The starting design is a nanobody modelled against a HesB/YadR/YfhF-family protein from Sphaerobacteraceae. Its CDR1 and CDR2 loops lie against an acidic helix, while CDR3 reaches across neighbouring strands. Every structure and outcome here is computed, and none has been checked by experiment.

Target: MIEVTERALDELEAIREASNPQPGQGITLVVDDSGDLGLALAWPQEDDQVVERDGQPVIIIPKVLMDPLDGVIIDYQDVPGQEGFTLTRP

Starting nanobody: QVQLQESGGGLVQPGGSLRLSCAASGDTFGIFRVGWYRQAPGHQRELVAVKLSRNRTRYTESVKGRFTISRDNARKMVYLQMNSLKPEDTAVYYCNASAAYDVRLGRPADSYWGQGTQVTVSS

Modelled complex:
Amino acid sequence: MIEVTERALDELEAIREASNPQPGQGITLVVDDSGDLGLALAWPQEDDQVVERDGQPVIIIPKVLMDPLDGVIIDYQDVPGQEGFTLTRP
Amino acid sequence: QVQLQESGGGLVQPGGSLRLSCAASGDTFGIFRVGWYRQAPGHQRELVAVKLSRNRTRYTESVKGRFTISRDNARKMVYLQMNSLKPEDTAVYYCNASAAYDVRLGRPADSYWGQGTQVTVSS
Repeated sequence: MIEVTERALDELEAIREASNPQPGQGITLVVDDSGDLGLALAWPQEDDQVVERDGQPVIIIPKVLMDPLDGVIIDYQDVPGQEGFTLTRP
Repeated sequence: QVQLQESGGGLVQPGGSLRLSCAASGDTFGIFRVGWYRQAPGHQRELVAVKLSRNRTRYTESVKGRFTISRDNARKMVYLQMNSLKPEDTAVYYCNASAAYDVRLGRPADSYWGQGTQVTVSS
């Protein structure tokens, strides 16, 4: 199970809104050619982990990423020069 | 790429007001986070205010109730209204922005900075 902090959800909601989503779309994780986790809009699939706010999907964890990311905490930090989403596994 | 240009700094007496402006240009689509930071002599740069594309704002404790961040997307402007200014608000103020397209989890987001504008509060 992946955990997403309230702080990260605040930022993900902002990203969703800035991306002009269609109804029911949330932010999903995509792996690019260099192995980095980027963001894209998508509709949830049946087996995805979906984190919602007010009945709207905010972040969608695709099923294929649930095992590789098991136990990961997605957070956001505001350290100047280091602002961004962090991935940690306790 | 995003270019940011601050204006509106100056010298003001304690208790006075000042409005900082930040003009954004370039590829501004997808900016989801804008903010103001400040750096006083001998101090690290610190967050003053941040605004997410929704109506979520955060302020450092010492400016709550006195400063207001706002954003005009049509004009590509970010503002910081500073009221009830105190000598401890003296600093260089920097505008900052982040765009959704540059985000990768686990890496610092690319962020864009202005060159700064000086605010001096002195009697």

Numbering runs sequentially along each chain, not by an antibody scheme, and mutations are always in the binder. Binder F32 and L52 rest on the helix around target A14, and V103 and L105 meet a hydrophobic patch around target F85. Binder R33, R56, R58, R104 and R107 form salt bridges with target carboxylates.

## Design 1

The mutations are F29→S/F32→W/N55→R/S98→K. In CDR1, F29 grazes target A18 and N20, and F32 packs on A14 and I15. N55 in CDR2 and S98 in CDR3 have no steady partner.

The modelled interaction gets stronger, and this design becomes the incumbent. W32 keeps the packing and adds a hydrogen bond to target E11, which phenylalanine cannot donate. K98 forms a salt bridge with target E83, R55 brushes E17, and S29 loses contact. The new polar bonds are plausible causes, though neither is tested alone.

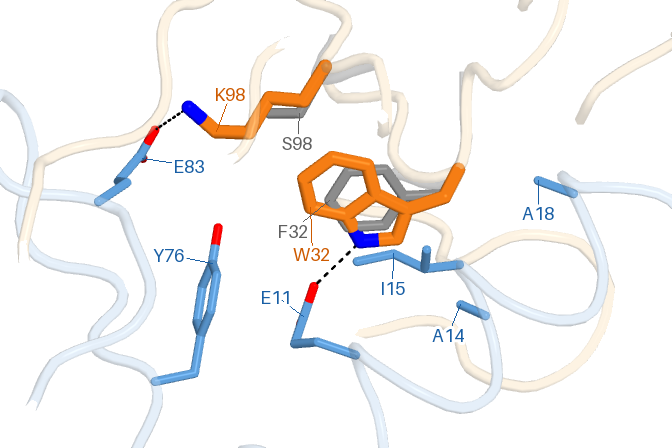
F32→W and S98→K near target E11, A14, I15 and E83, with old side chains gray, new ones orange and target residues blue. Throughout, dashed lines are the polar contacts of just the one model drawn; the discussion ignores those that don't recur across predictions.

## Design 2

D102→N/A109→V alters CDR3. D102 has no lasting contact, and A109 makes a backbone hydrogen bond with target E83.

The result is a predicted gain, and both mutations are carried forward. Their contacts are unchanged and do not explain it. Removing a negative charge near an acidic target may help.

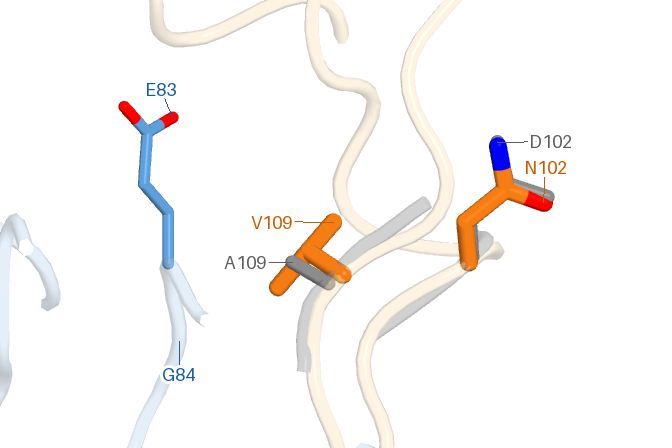
A109→V and D102→N with target E83 and G84.

## Design 3

R33→Y/R58→S/R104→F/R107→P replaces arginines in all three loops. R33 bridges to target E11 and D78 and packs on Y76, while R58 bridges to E11. In CDR3, R104 pairs with target D32 and R107 with D36.

Computed binding falls sharply, and no reliable placement emerges. None of the replacements can form a salt bridge, so lost charge complementarity is a likely cause.

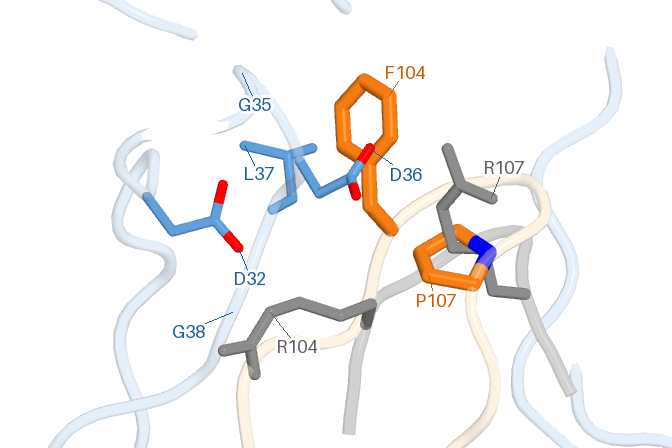
R104→F and R107→P, laid onto the incumbent's pose, near target D32 and D36.

## Design 4

G30→L/R33→N is confined to CDR1. G30 skims target A18, and R33 reaches E11, D78 and Y76.

The variant is predicted to bind much more weakly. L30 packs on target S19, and N33 keeps only a hydrogen bond to E11. A short, neutral amide probably cannot replace an arginine that spans separate carboxylates, although L30 may contribute.

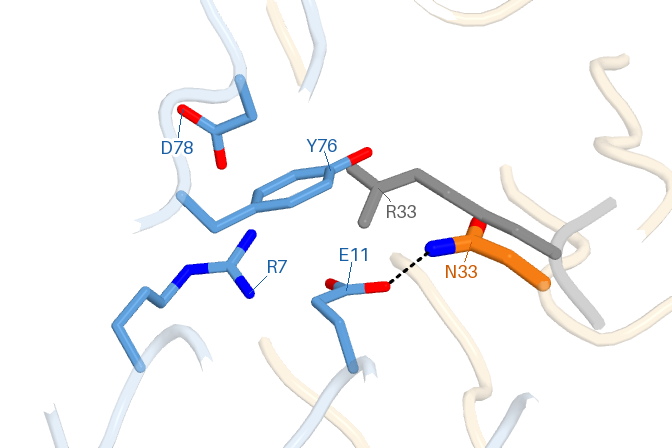
R33→N among target R7, E11, Y76 and D78.

## Design 5

In I31→W/W32→I/R56→K/R58→Y, the outgoing I31 grazes target A18, and W32 holds E11, A14 and I15. In CDR2, R56 pairs with target D10 and R58 with E11.

A large predicted loss follows. W31 still only grazes, and K56 preserves its salt bridge. I32 packs but cannot hydrogen-bond, and Y58 has no steady partner. Weaker engagement of target E11 may be the common thread.

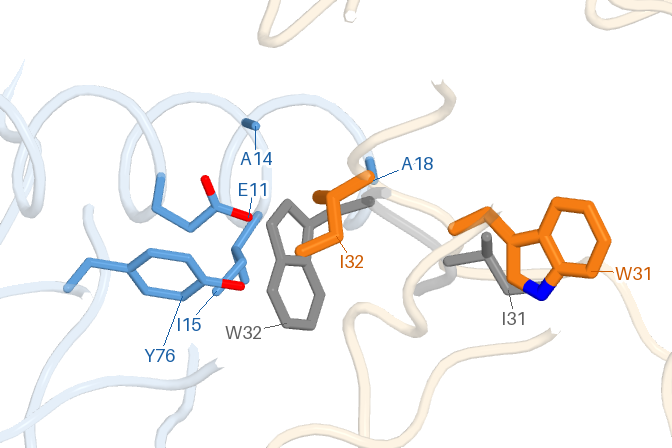
W32→I and I31→W beside target E11, A14, I15 and A18.

## Design 6

Next comes R56→S/K98→D/A100→S/G106→S. R56 and K98 bridge to target D10 and E83 respectively. In CDR3, A100 lightly touches target I15 and S19, and G106 bonds to the F85 backbone.

This design underperforms badly in silico, and the pose shifts. Both salt bridges and the backbone bond disappear, while S100 behaves like alanine. D98 puts negative charge where lysine met a glutamate, which plausibly compounds the damage.

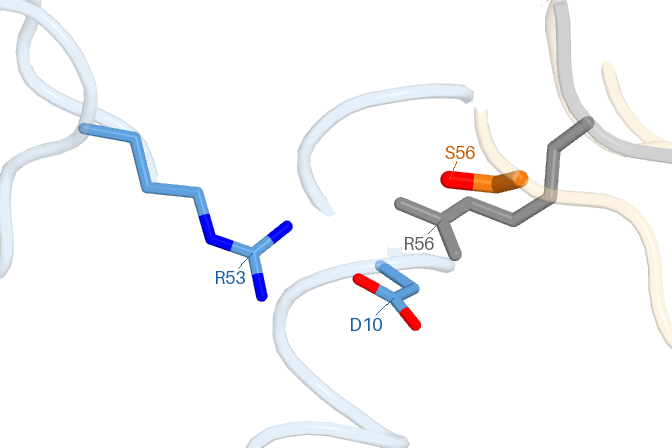
R56→S near target D10 and R53.

## Design 7

A100→N/V109→H changes two CDR3 residues. A100 sits lightly against target I15 and S19, and V109 shares a backbone bond with E83.

Computed binding goes down. Yet N100 hydrogen-bonds to target S19, and H109 keeps the backbone bond, hydrogen-bonds to Y76 and packs from E83 to F85. Binder R58 loses its bridge to target E11, and burying polar groups may carry a cost. Extra contacts need not improve a design.

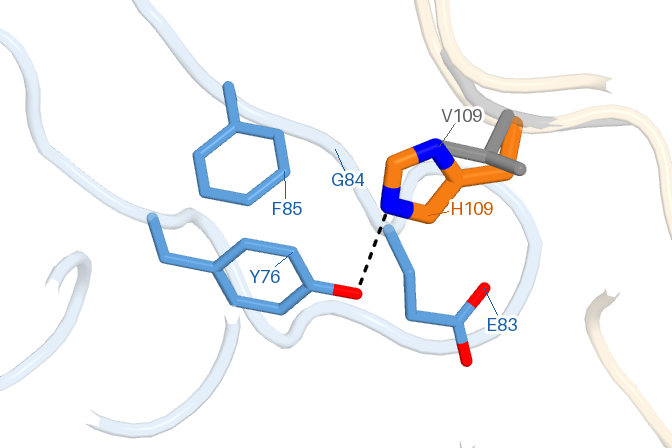
V109→H against target Y76, E83, G84 and F85.

## Design 8

The set is R33→G/S53→N/A100→V/V103→I. R33 pairs with target E11 and D78, and S53 in CDR2 lies on A14 and E17. A100 brushes target I15 and S19, while V103 packs on L39 and F85.

The modelled interaction gets far weaker, with no dependable pose. Removing the R33 side chain is a natural suspect, but the other mutations cannot be cleared.

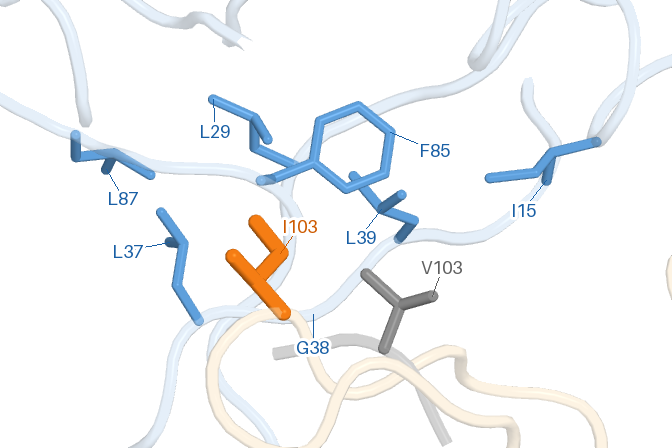
V103→I by target I15, L37, L39 and F85.

## Design 9

G30→V/S53→G adds bulk in CDR1 and removes it in CDR2. G30 just reaches target A18, and S53 packs on A14 and E17.

Computed binding stays about level, so the incumbent remains. V30 still only grazes, and G53 makes lighter contact with the helix. The serine hydroxyl appears dispensable.

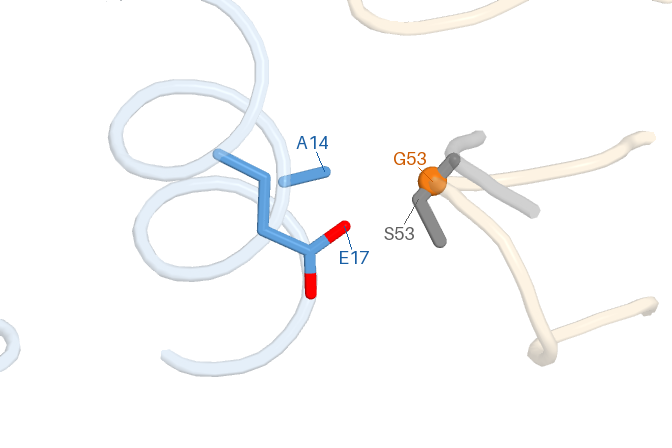
S53→G opposite target A14 and E17.

## Design 10

Here the mutations are W32→R/R104→Y/L105→M/P108→S. W32 sits on the target helix, R104 bridges to target D32, and P108 rests on Q82. L105 packs among target L29, L37, F85 and L87, with a backbone bond to L37.

The predicted loss is severe, and the complex has no trustworthy arrangement. Helix packing, a salt bridge, the hydrophobic anchor and proline's rigidity may all suffer, so blame cannot be apportioned.

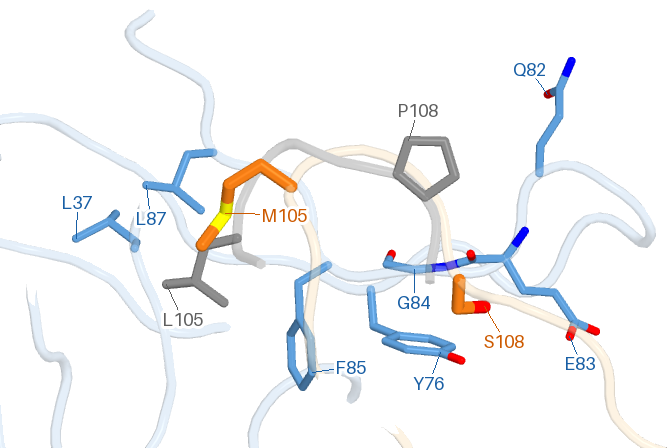
L105→M and P108→S near target L37, Q82, F85 and L87.

## Design 11

L52→H/G106→L replaces a CDR2 leucine lying on target D10 and E11, and the glycine bonded to the F85 backbone.

The variant performs much like the incumbent in silico and is not kept. H52 hydrogen-bonds to target E11 and packs on A14. L106 gives up F85 for packing and a backbone hydrogen bond with D36. The new contacts may simply offset the old.

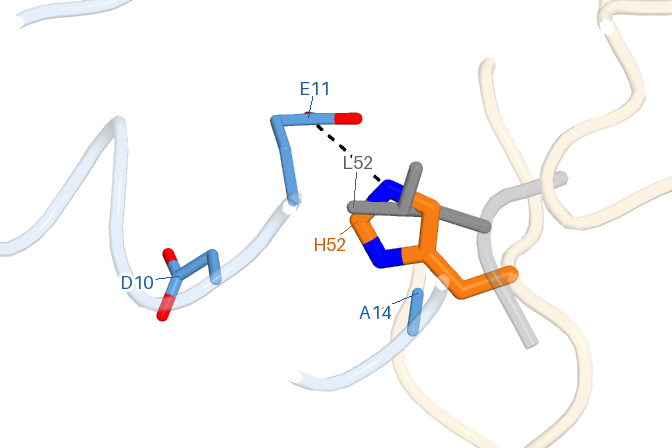
L52→H beside target D10, E11 and A14.

## Design 12

G30→S/T57→P involves peripheral residues. G30 skims target A18, and T57 in CDR2 has no steady contact.

There is no appreciable predicted change, and the incumbent stands. S30 and P57 stay at the margins. Binder R56 loses its bridge to target D10 while L47 gains packing on D78, suggesting that this one ion pair can be compensated for.

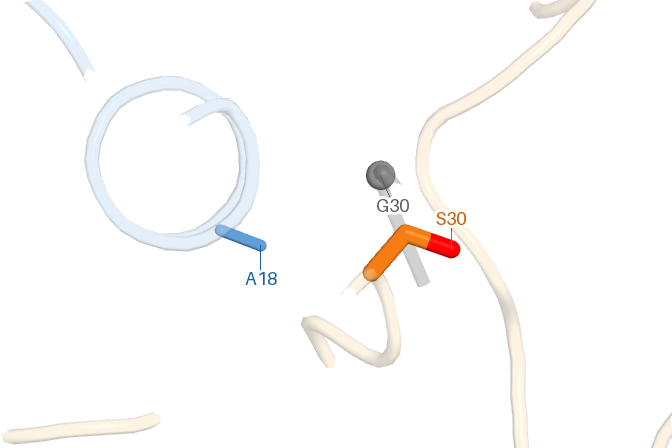
G30→S next to target A18.

## Design 13

S53→V/R54→G changes neighbours in CDR2. S53 packs on target A14 and E17, whereas R54 has no stable partner in the incumbent.

This design is predicted to bind more tightly and becomes the incumbent. V53 extends the packing to target A18, and G54 makes no steady contact. Valine plausibly covers the alanine-rich helix face better, though glycine might also relax the loop.

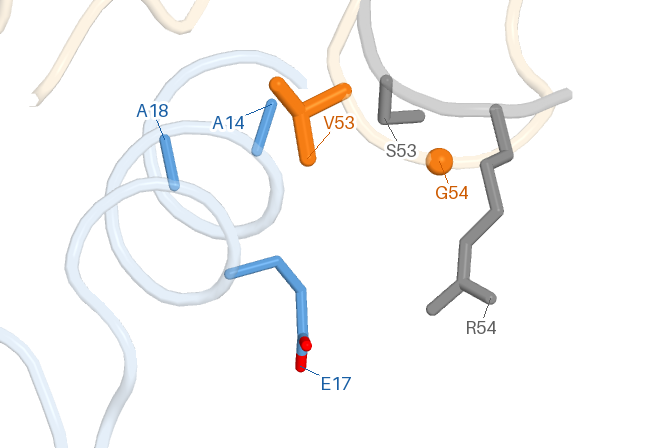
S53→V and R54→G by target A14, E17 and A18.

## Design 14

V53→T/R107→Y acts on the valine covering target A14, E17 and A18, and on the arginine bridged to D36.

The modelled interaction is essentially unchanged, and neither mutation is adopted. T53 keeps the same packing, so a branched shape may matter more than strict hydrophobicity. Y107 packs on target D36 and hydrogen-bonds to it, suggesting that charge is optional here.

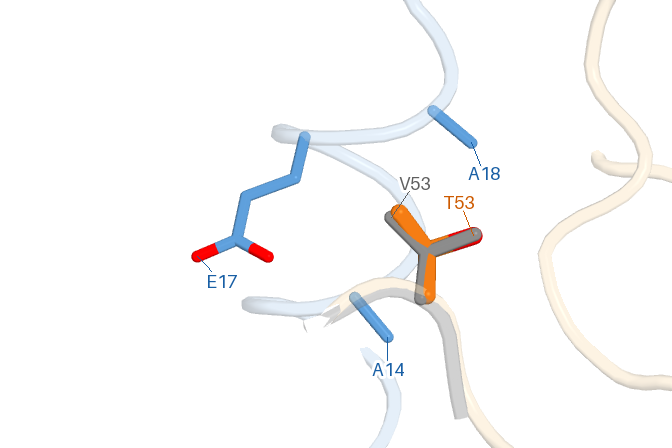
V53→T against target A14, E17 and A18.

## Design 15

R58→Y/K98→E replaces two basic residues. In the current incumbent, R58 pairs with target D78 and lies against the like-charged R7, while K98 pairs with E83.

Computed binding drops steeply, leaving no credible pose. Neither salt bridge can form, and E98 would probably repel target E83. As with aspartate earlier, an acid at 98 accompanies a large predicted loss, though never as the sole mutation.

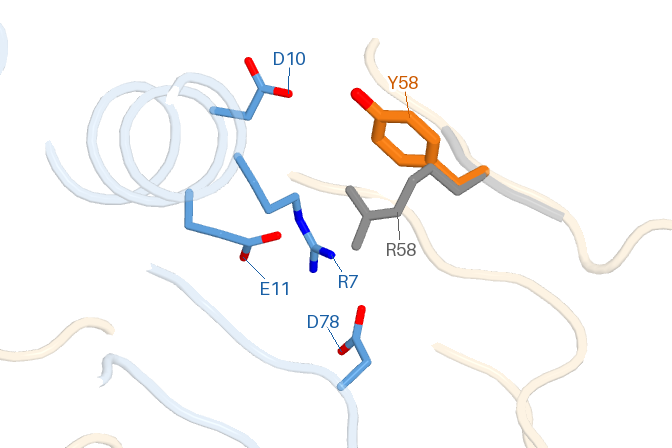
R58→Y, laid onto the incumbent's pose, near target R7, E11 and D78.

## Design 16

W32→F/V109→A restores two starting residues. W32 bonds to target E11 and packs on A14 and I15, and V109 bonds to the E83 backbone.

The variant underperforms the incumbent in silico. A109 retains its backbone bond and F32 its packing, but the hydrogen bond to target E11 is gone. This supports a role for the indole NH without excluding one for valine.

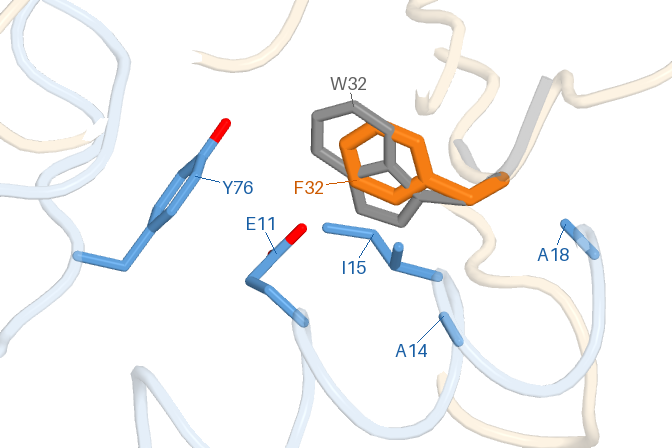
W32→F beside target E11, A14 and I15.

## Design 17

W32→Y/R33→L/G106→W/V109→H spans CDR1 and CDR3. W32 and R33 both engage target E11, while G106 and V109 bond to the backbones of F85 and E83 respectively.

Much weaker binding is predicted, and the nanobody finds no convincing position. Leucine cannot replace the salt bridges of R33, and the bulkier CDR3 residues may crowd the target's strand.

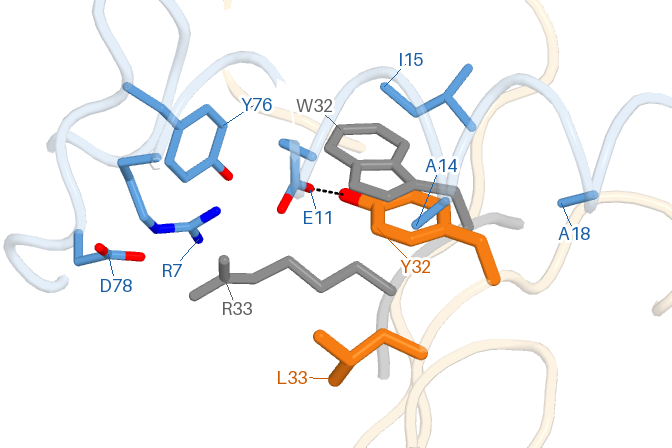
W32→Y and R33→L near target E11, A14, I15 and D78.

## Design 18

With R33→I/L52→G/R56→E/L105→G, every loop changes. R33 bridges to target E11 and D78, and R56 to D10 and E13. L52 lies on the helix, and L105 occupies the hydrophobic patch.

The outcome is a heavy predicted loss, with the placement unresolved. The glycines remove packing, I33 removes a charge, and E56 would face acids. Any of these could contribute.

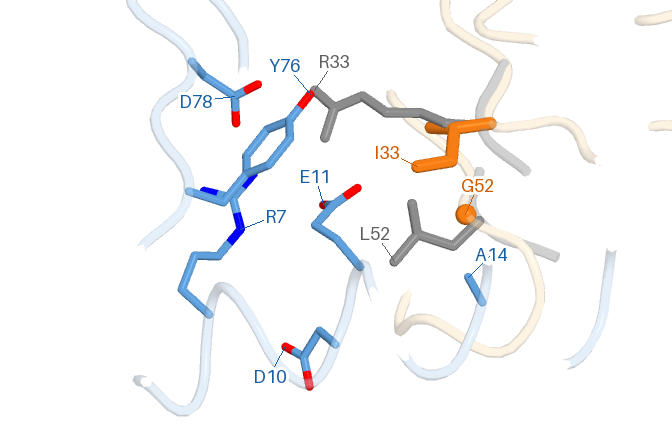
R33→I and L52→G, laid onto the incumbent's pose, near target D10, E11, A14 and D78.

## Design 19

R56→W/L105→G replaces the arginine paired with target D10 and E13, and the leucine packed among L29, L37, F85 and L87.

The modelled interaction weakens drastically, and no pose can be trusted. Tryptophan cannot form salt bridges, and glycine would leave the hydrophobic patch uncovered. Their separate effects remain unknown.

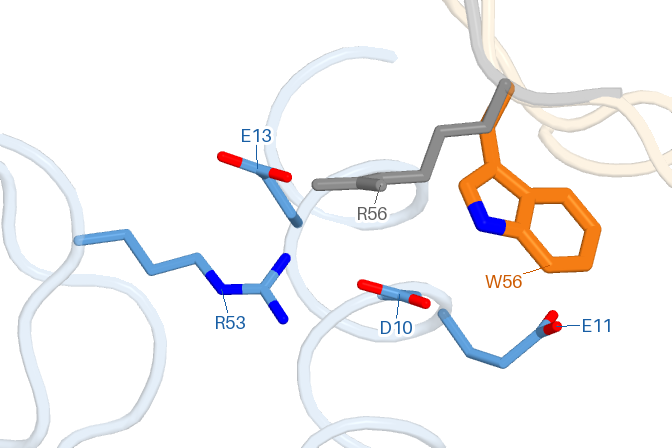
R56→W, laid onto the incumbent's pose, near target D10, E13 and R53.

## What the target wants

The best design overall is Design 13, carrying F29→S/F32→W/S53→V/R54→G/N55→R/S98→K/D102→N/A109→V. It is predicted to bind far more tightly than the start, with a confidently modelled interface.

Final nanobody: QVQLQESGGGLVQPGGSLRLSCAASGDTSGIWRVGWYRQAPGHQRELVAVKLVGRRTRYTESVKGRFTISRDNARKMVYLQMNSLKPEDTAVYYCNAKAAYNVRLGRPVDSYWGQGTQVTVSS

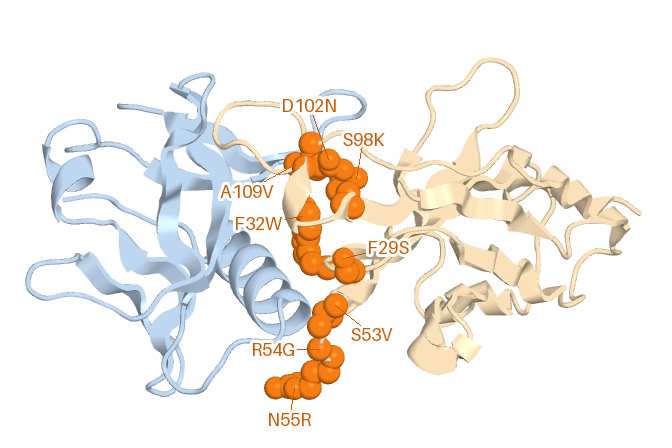
The final complex, with the target pale blue, the binder pale orange and side chains that differ from the start as orange spheres.

The predictions favor positive charge aimed at the target's carboxylates: binder R33 at E11 and D78, R56 at D10 and E13, R58 at D78, K98 at E83 and R104 at D32. On the helix, they favor tryptophan at binder 32, which combines packing with a hydrogen bond, and a small branched side chain at 53. In CDR3, they favor keeping V103 and L105 on the hydrophobic patch, along with the backbone bonds to target L37 and E83.

Binder positions 30, 52, 57, 106 and 107 tolerate some substitutions. The predictions argue against replacing R33, putting acids at 56 or 98, stripping the side chain from 105, and adding polar bulk at 100 and 109 together. Because every mutation is tested alongside others, these preferences remain inferences.